User: The target is the DUF4160 domain-containing protein from Cytophagaceae.

Target sequence: MPKLLIYRAVWIFTIFGTDIFENRKHVHIGRKGTEQLCKVWLEPDVEMAKSGELSLSEQREVLQITVLYREELIQQWEQFLSGQKVEIIKIN

Starting binder: MSLQEYKEMLARGMAAFAENQAEEIAEEGEKALREFYREARAMERLFAENTGDPEQARRLYEAMDAYIIRSRRNQ

Predicted starting complex, target first:
């Protein structure tokens, strides 16, 4: 699955190939090896859609990171839909 | 957006998915390959459902498959 952003080698932000069929931009987030990723809407505002395996404190942390990089994530979504190569954003 | 424009957008996204995943498949092997085909089959189903065009959906799936086969052969 295409990776969009890696936050401090902990959080991996991903899109699924099937996500192109949805109207509402979102991302899937988890640590390496997470089975059930959370789902977070990017539009109209950042909002948790599904918590997956994340605890409440993890959900809060992920939402804060998503708010900070919202515009970059939306741009990567648009790049993917246009058929462009999407470069991974690494935050250290 | 017209149906034709929608089909063209989805076709570009499906092709981009194969292109983006080719390097991961080359590096990580069989697990990445299985995940790719699971997703590609789901994309074919969704294309057919969302556009009403199962023939184009199948052609797009076959194009993704052909791209990955060629990519792996050229490694």
């Amino acid at each position: 699955m295409p990776k969009l952003l890696i936050y401090r080698a902990v959080w991996i932000f991903t899109i699924f190939g099937t996500d192109i069929f949805e109207n509402r931009k979102h991302v899937h987030i988890g640590r390496k090896g997470t089975e059930q990723l959370c789902k977070v809407w990017l539009e109209p505002d950042v909002e948790m859609a599904k918590s997956g395996e994340l605890s409440l404190s993890e959900q809060r942390e992920v939402l804060q990171i998503t708010v900070l990089y919202r515009e970059e994530l939306i741009q990567q979504w648009e790049q993917f839909l246009s058929g462009q190569k999407v470069e991974i954003i690494k935050i250290n | 957006m017209s149906l034709q424009e929608y089909k063209e957008m989805l076709a570009r996204g499906m092709a981009a998915f194969a292109e983006n995943q080719a390097e991961e498949i080359a590096e990580e092997g069989e697990k990445a390959l299985r995940e790719f085909y699971r997703e590609a089959r789901a994309m074919e189903r969704l294309f057919a459902e969302n556009t009403g065009d199962p023939e184009q959906a199948r052609r797009l799936y076959e194009a993704m498959d052909a791209y990955i086969i060629r990519s792996r052969r050229n490694q």

Reply: All structures and effects on binding here are computed by a model, with nothing measured in an assay.

User: What does F47P do? The binder's Phe47, in helix 2, rests against the target's Phe21.

Reply: Computed binding goes down sharply, and the mutant has no reliable placement on the target. Proline removes an aromatic contact and also lacks the backbone NH that a helix needs for hydrogen bonding, so either effect could be responsible. The starting design remains the running best.

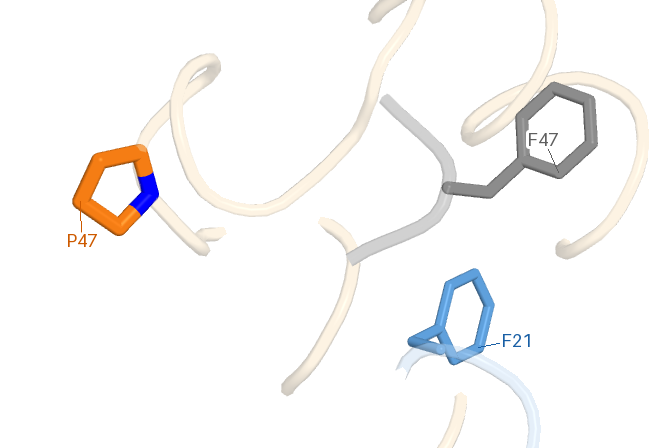
F47P is overlaid on the earlier design's pose beside target Phe21, with the old side chain gray, the new one orange and target residues blue. Only one of the repeated predictions is pictured each time, with dashes for its possible hydrogen bonds; only those that persist from model to model count as bonds in the text.

User: What about F17H? Phe17, in the binder's helix 1, contacts target Met1, Pro2, Gly17 and Phe80.

Reply: This mutant is predicted to bind far more weakly than the running best. Histidine still meets target Gly17 and Phe80 but loses Met1 and Pro2, and binder Glu39 also stops packing against Met1. The smaller, more polar ring probably fills this largely nonpolar site poorly.

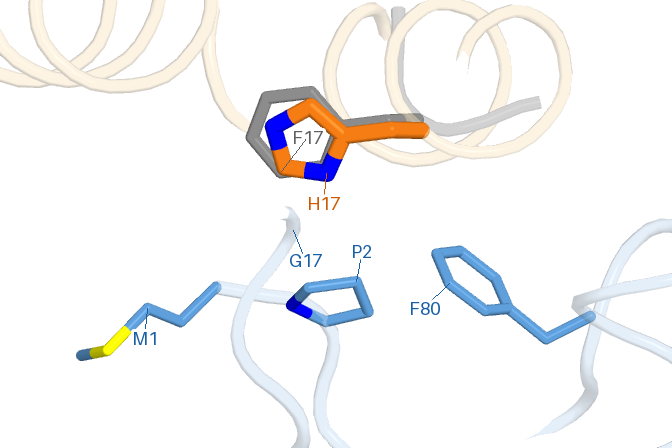
F17H is shown among target Met1, Pro2, Gly17 and Phe80.

User: How does M9W fare? Binder Met9, in helix 1, only grazes target Ile20 and Leu81.

Reply: It comes out behind in the prediction, so Met9 stays. Tryptophan lies against target Leu81 and hydrogen-bonds to its backbone. Those contacts look favorable and do not explain the decline.

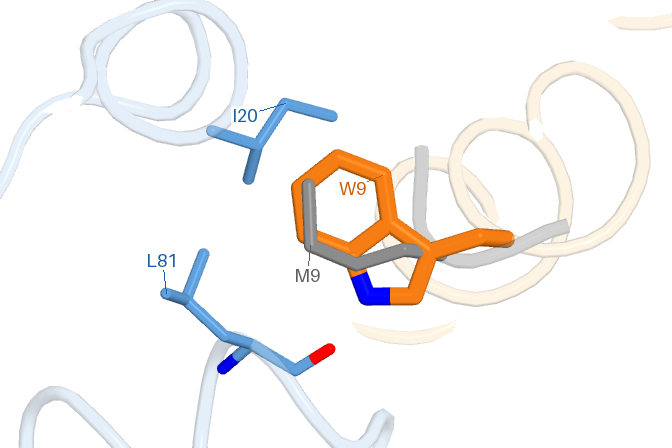
M9W appears beside target Ile20 and Leu81.

User: And A16D? Ala16, in the binder's helix 1, sits against target Phe80 and Gly83.

Reply: The substitution is predicted to impair binding severely and is dropped. Aspartate keeps only a faint contact with target Gly83, while binder Phe17 loses target Phe80 and binder Gln21 loses target Pro2. The spot seems too tight for a larger side chain, and burying a charge may add to the cost.

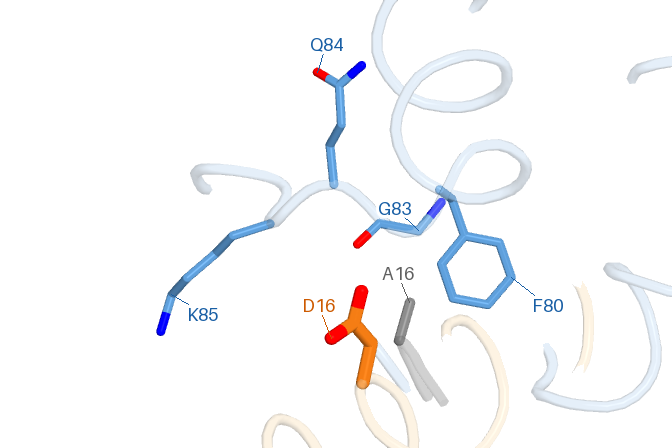
A16D is shown with target Phe80, Gly83, Gln84 and Lys85.

User: What happens with F17L, which replaces the binder ring touching target Met1, Pro2, Gly17 and Phe80?

Reply: Computed binding goes down steeply, and no bound arrangement is predicted with confidence. Leucine is nonpolar, so that property alone appears insufficient. Taken with the histidine result, this suggests that the site needs a ring as large, flat and nonpolar as phenylalanine's. Phe17 is retained.

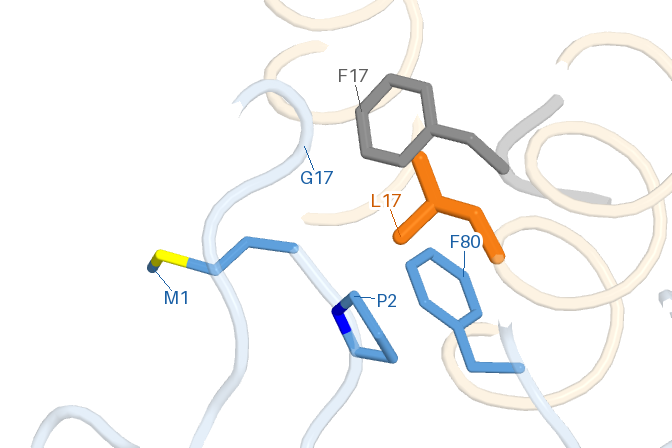
F17L is drawn with target Met1, Pro2, Gly17 and Phe80.

User: What does N20T do? Binder Asn20, in helix 1, lightly brushes target Phe80, Gln84, Lys85 and Val86.

Reply: The mutant comes out far behind the running best in the prediction, and its position on the target is uncertain. Such light contacts do not explain so large a loss. Possibly threonine, which branches next to the backbone, suits the helix less well or cannot reach the target loop as asparagine's amide can.

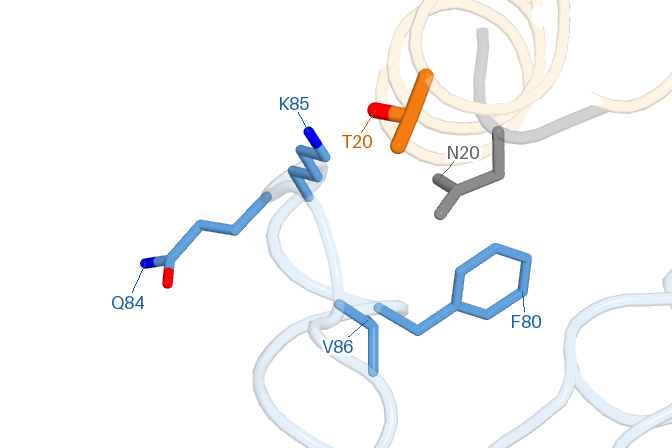
N20T is overlaid on the earlier design's pose near target Phe80, Gln84, Lys85 and Val86.

User: How about E23D? Glu23, in the binder's helix 1, makes only marginal contact with target Lys85.

Reply: Computed binding goes up, and this mutant becomes the running best. Asp23 forms a salt bridge with target Lys85. Since the charge is unchanged, the gain probably comes from geometry: the shorter, less flexible side chain may hold its carboxylate where the lysine can pair with it.

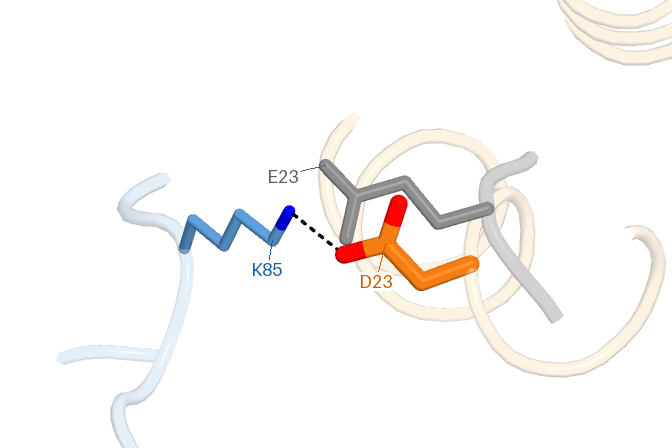
E23D is shown next to target Lys85.

User: With Asp23 carried forward, what does L10W do? Binder Leu10, in helix 1, lies against target Ile20 and Phe21.

Reply: It is predicted to bind much more weakly, so Leu10 stays. The model finds no convincing way to seat the mutant. Leucine seems well matched to this hydrophobic patch on a target helix, where tryptophan's double ring may be too bulky.

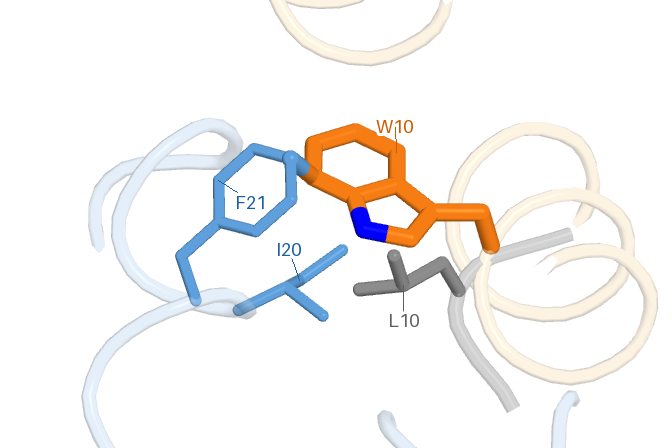
L10W appears with target Ile20 and Phe21.

User: And L10R, at the same contact with target Ile20 and Phe21?

Reply: Computed binding again goes down by a wide margin, with no dependable model of the complex, and the substitution is discarded. Arginine would bring a long, charged side chain to a hydrophobic surface. Both results at this position fit a preference for a nonpolar residue of moderate size.

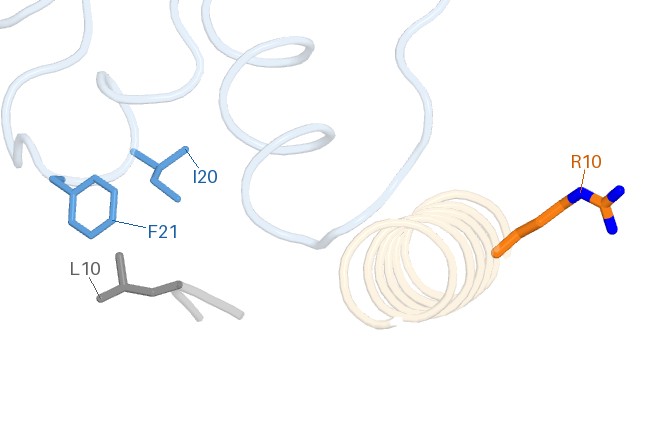
L10R is overlaid on the earlier design's pose beside target Ile20 and Phe21.

User: What about E39W? Binder Glu39, in helix 2, touches target Met1, Gly17 and Thr18, hydrogen-bonding to the backbone of the latter two and to the Thr18 side chain.

Reply: This mutant comes out far behind the running best in the prediction. Tryptophan contacts target Met1, Phe16 and Thr18 but makes none of those hydrogen bonds. Gly17 and Thr18 begin a target helix, where exposed backbone NH groups typically welcome a carboxylate, and nonpolar packing probably cannot replace that pairing.

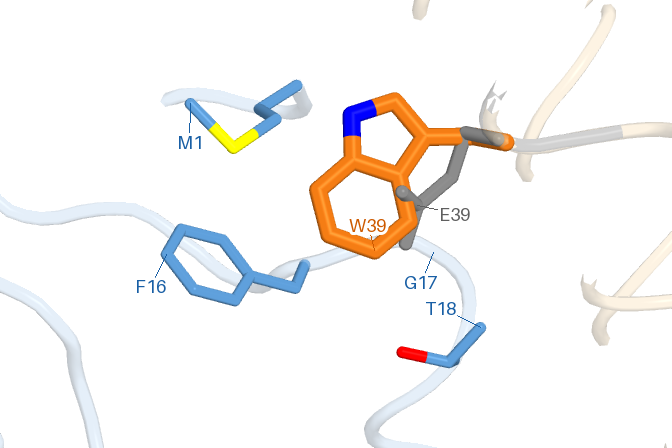
E39W is shown among target Met1, Phe16, Gly17 and Thr18.

User: How does E24L fare? Glu24, in the binder's helix 1, hydrogen-bonds to the backbone of target Met1.

Reply: It is predicted to impair binding, so Glu24 is kept. Leucine makes no consistent target contact. Binder Glu39 picks up a hydrogen bond to the target's Met1 backbone, but loses its packing against Met1 and Gly17 and its bond to the Thr18 backbone. This suggests that one glutamate cannot serve both sites well.

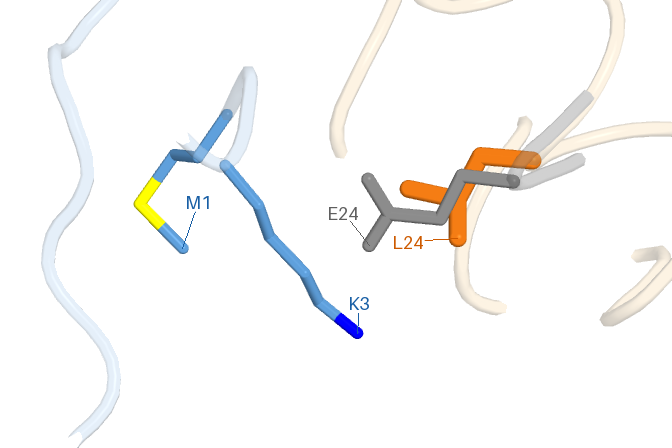
E24L is drawn near target Met1 and Lys3.

User: What does E39L do? It replaces the binder glutamate that touches target Met1 and hydrogen-bonds to Gly17 and Thr18.

Reply: The mutant is predicted to bind far more weakly than the running best and cannot be placed with confidence. Leucine is much smaller than tryptophan, so bulk alone is unlikely to explain both results. The likelier shared cause is the loss of glutamate's hydrogen bonds.

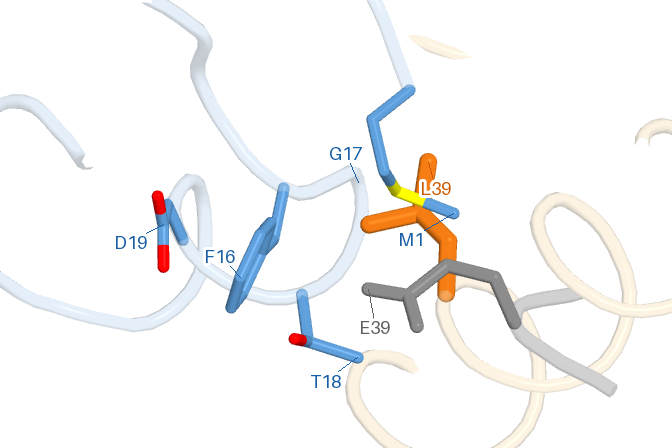
E39L is overlaid on the earlier design's pose with target Met1, Phe16, Gly17, Thr18 and Asp19.

User: And A42N? Binder Ala42, in helix 2, just skims target Thr18.

Reply: Computed binding is essentially unchanged, and the running best keeps alanine. Asparagine touches target Thr18 just as lightly, which suggests a peripheral position. A salt bridge between binder Glu28 and target Lys3 disappears without an evident net cost.

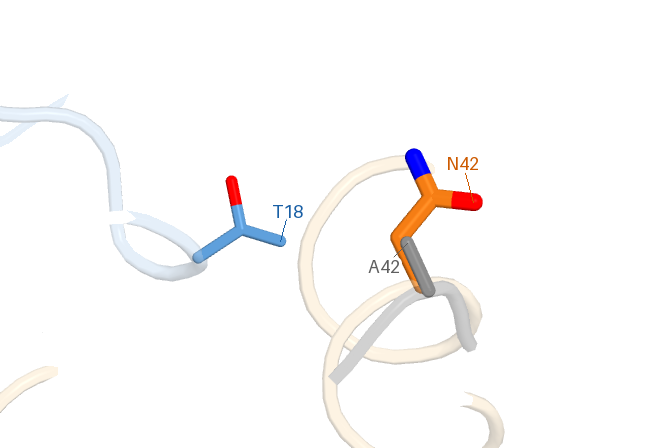
A42N is shown beside target Thr18.

User: What happens with E19K? Glu19, in the binder's helix 1, has only glancing contact with target Gly83 and Lys85.

Reply: This mutant comes out ahead in the prediction, so Lys19 joins Asp23 in the running best. The lysine hydrogen-bonds to the backbone of target Gly83. Binder Met9 now packs against target Leu81, while binder Arg12 bonds to the Leu81 backbone and contacts Gly83. In exchange, binder Glu28 loses its salt bridge to target Lys3, and binder Glu39 its packing against target Met1 and Gly17. Lysine probably helps by donating a hydrogen bond to a backbone carbonyl, which charged glutamate cannot do.

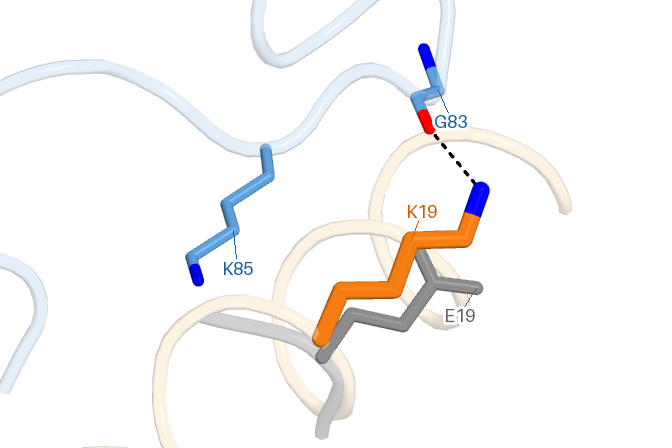
E19K appears with target Gly83 and Lys85.

User: On that background, what does A16V do where binder Ala16 meets target Phe80 and Gly83?

Reply: Computed binding goes down heavily, so Ala16 stays. Valine keeps both contacts and adds target Gln84, but binder Lys19 loses its hydrogen bond to Gly83, and binder Asn20 loses the packing it has in the running best against target Pro2 and Lys85. As with aspartate, a larger side chain seems to push neighboring residues away from the target.

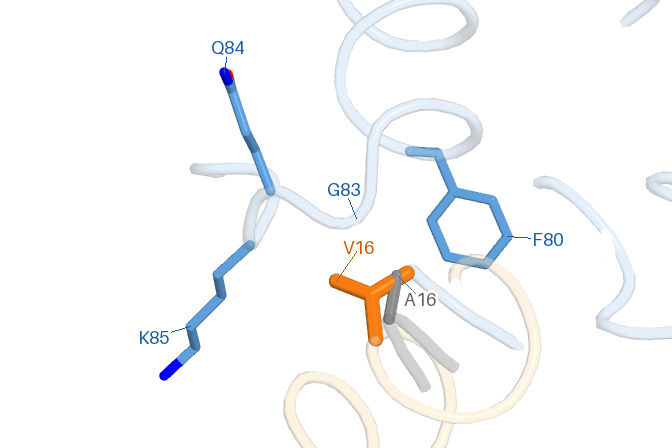
A16V is drawn with target Phe80, Gly83, Gln84 and Lys85.

User: How about M14F? Binder Met14, in helix 1, scarcely reaches target Ile20.

Reply: The mutant is predicted to bind more tightly and becomes the running best. Phe14 packs against both Ile20 and Phe21 of the target, and its rigid ring probably covers this hydrophobic patch more fully. Binder Phe17 and Glu39 also gain contact with target Met1, and binder Glu28 regains its salt bridge to target Lys3, although Glu39 loses a contact with target Phe16.

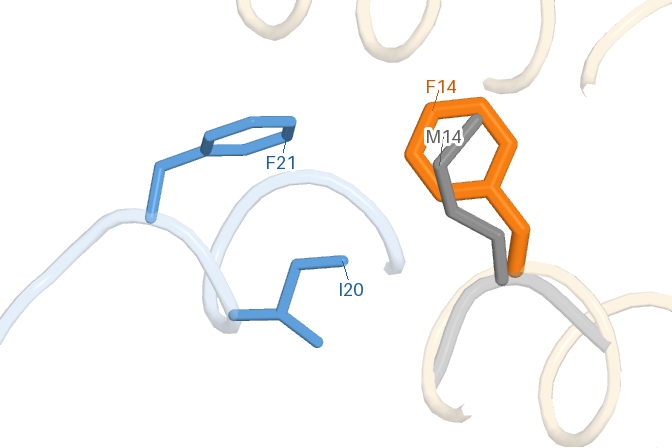
M14F is shown beside target Ile20 and Phe21.

User: Which design is best overall?

Reply: The one carrying M14F/E19K/D23 in place of the starting Met14, Glu19 and Glu23, that is, M14F/E19K/E23D. It comes out far ahead of the starting design in the prediction, with a confidently modelled interface.

Its sequence: MSLQEYKEMLARGFAAFAKNQADEIAEEGEKALREFYREARAMERLFAENTGDPEQARRLYEAMDAYIIRSRRNQ

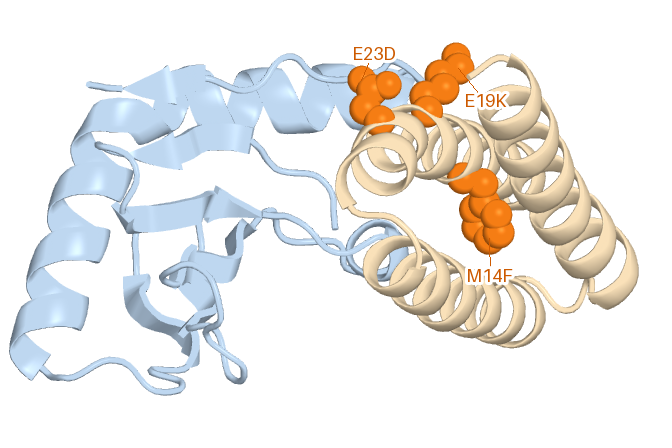
The whole final complex shows the target in pale blue and the binder in pale orange, with the side chains changed by M14F/E19K/E23D as orange spheres.

User: What does this target want from a binder?

Reply: The predictions favor hydrophobic cover for target Ile20 and Phe21. Binder Leu10 and Phe14 contact both, while Met43, Leu46 and Phe47 meet Phe21 from helix 2. Binder position 17 is best served by phenylalanine, against target Met1, Pro2 and Gly17, and position 16 by a small alanine, against target Phe80 and Gly83.

Around this core, they favor polar side chains that pair with the target's backbone: binder Glu39 with Gly17 and Thr18, Glu24 with Met1, Arg12 with Leu81, Lys19 with Gly83 and Asn20 with Val86. Binder Asp23 and Glu28 add salt bridges to target Lys85 and Lys3, respectively.

On the binder, the predictions argue against enlarging Ala16, shrinking Phe17, placing tryptophan at 9, bulk or charge at 10, threonine at 20 or proline at 47, and trading the hydrogen bonds of Glu24 or Glu39 for a hydrophobic side chain.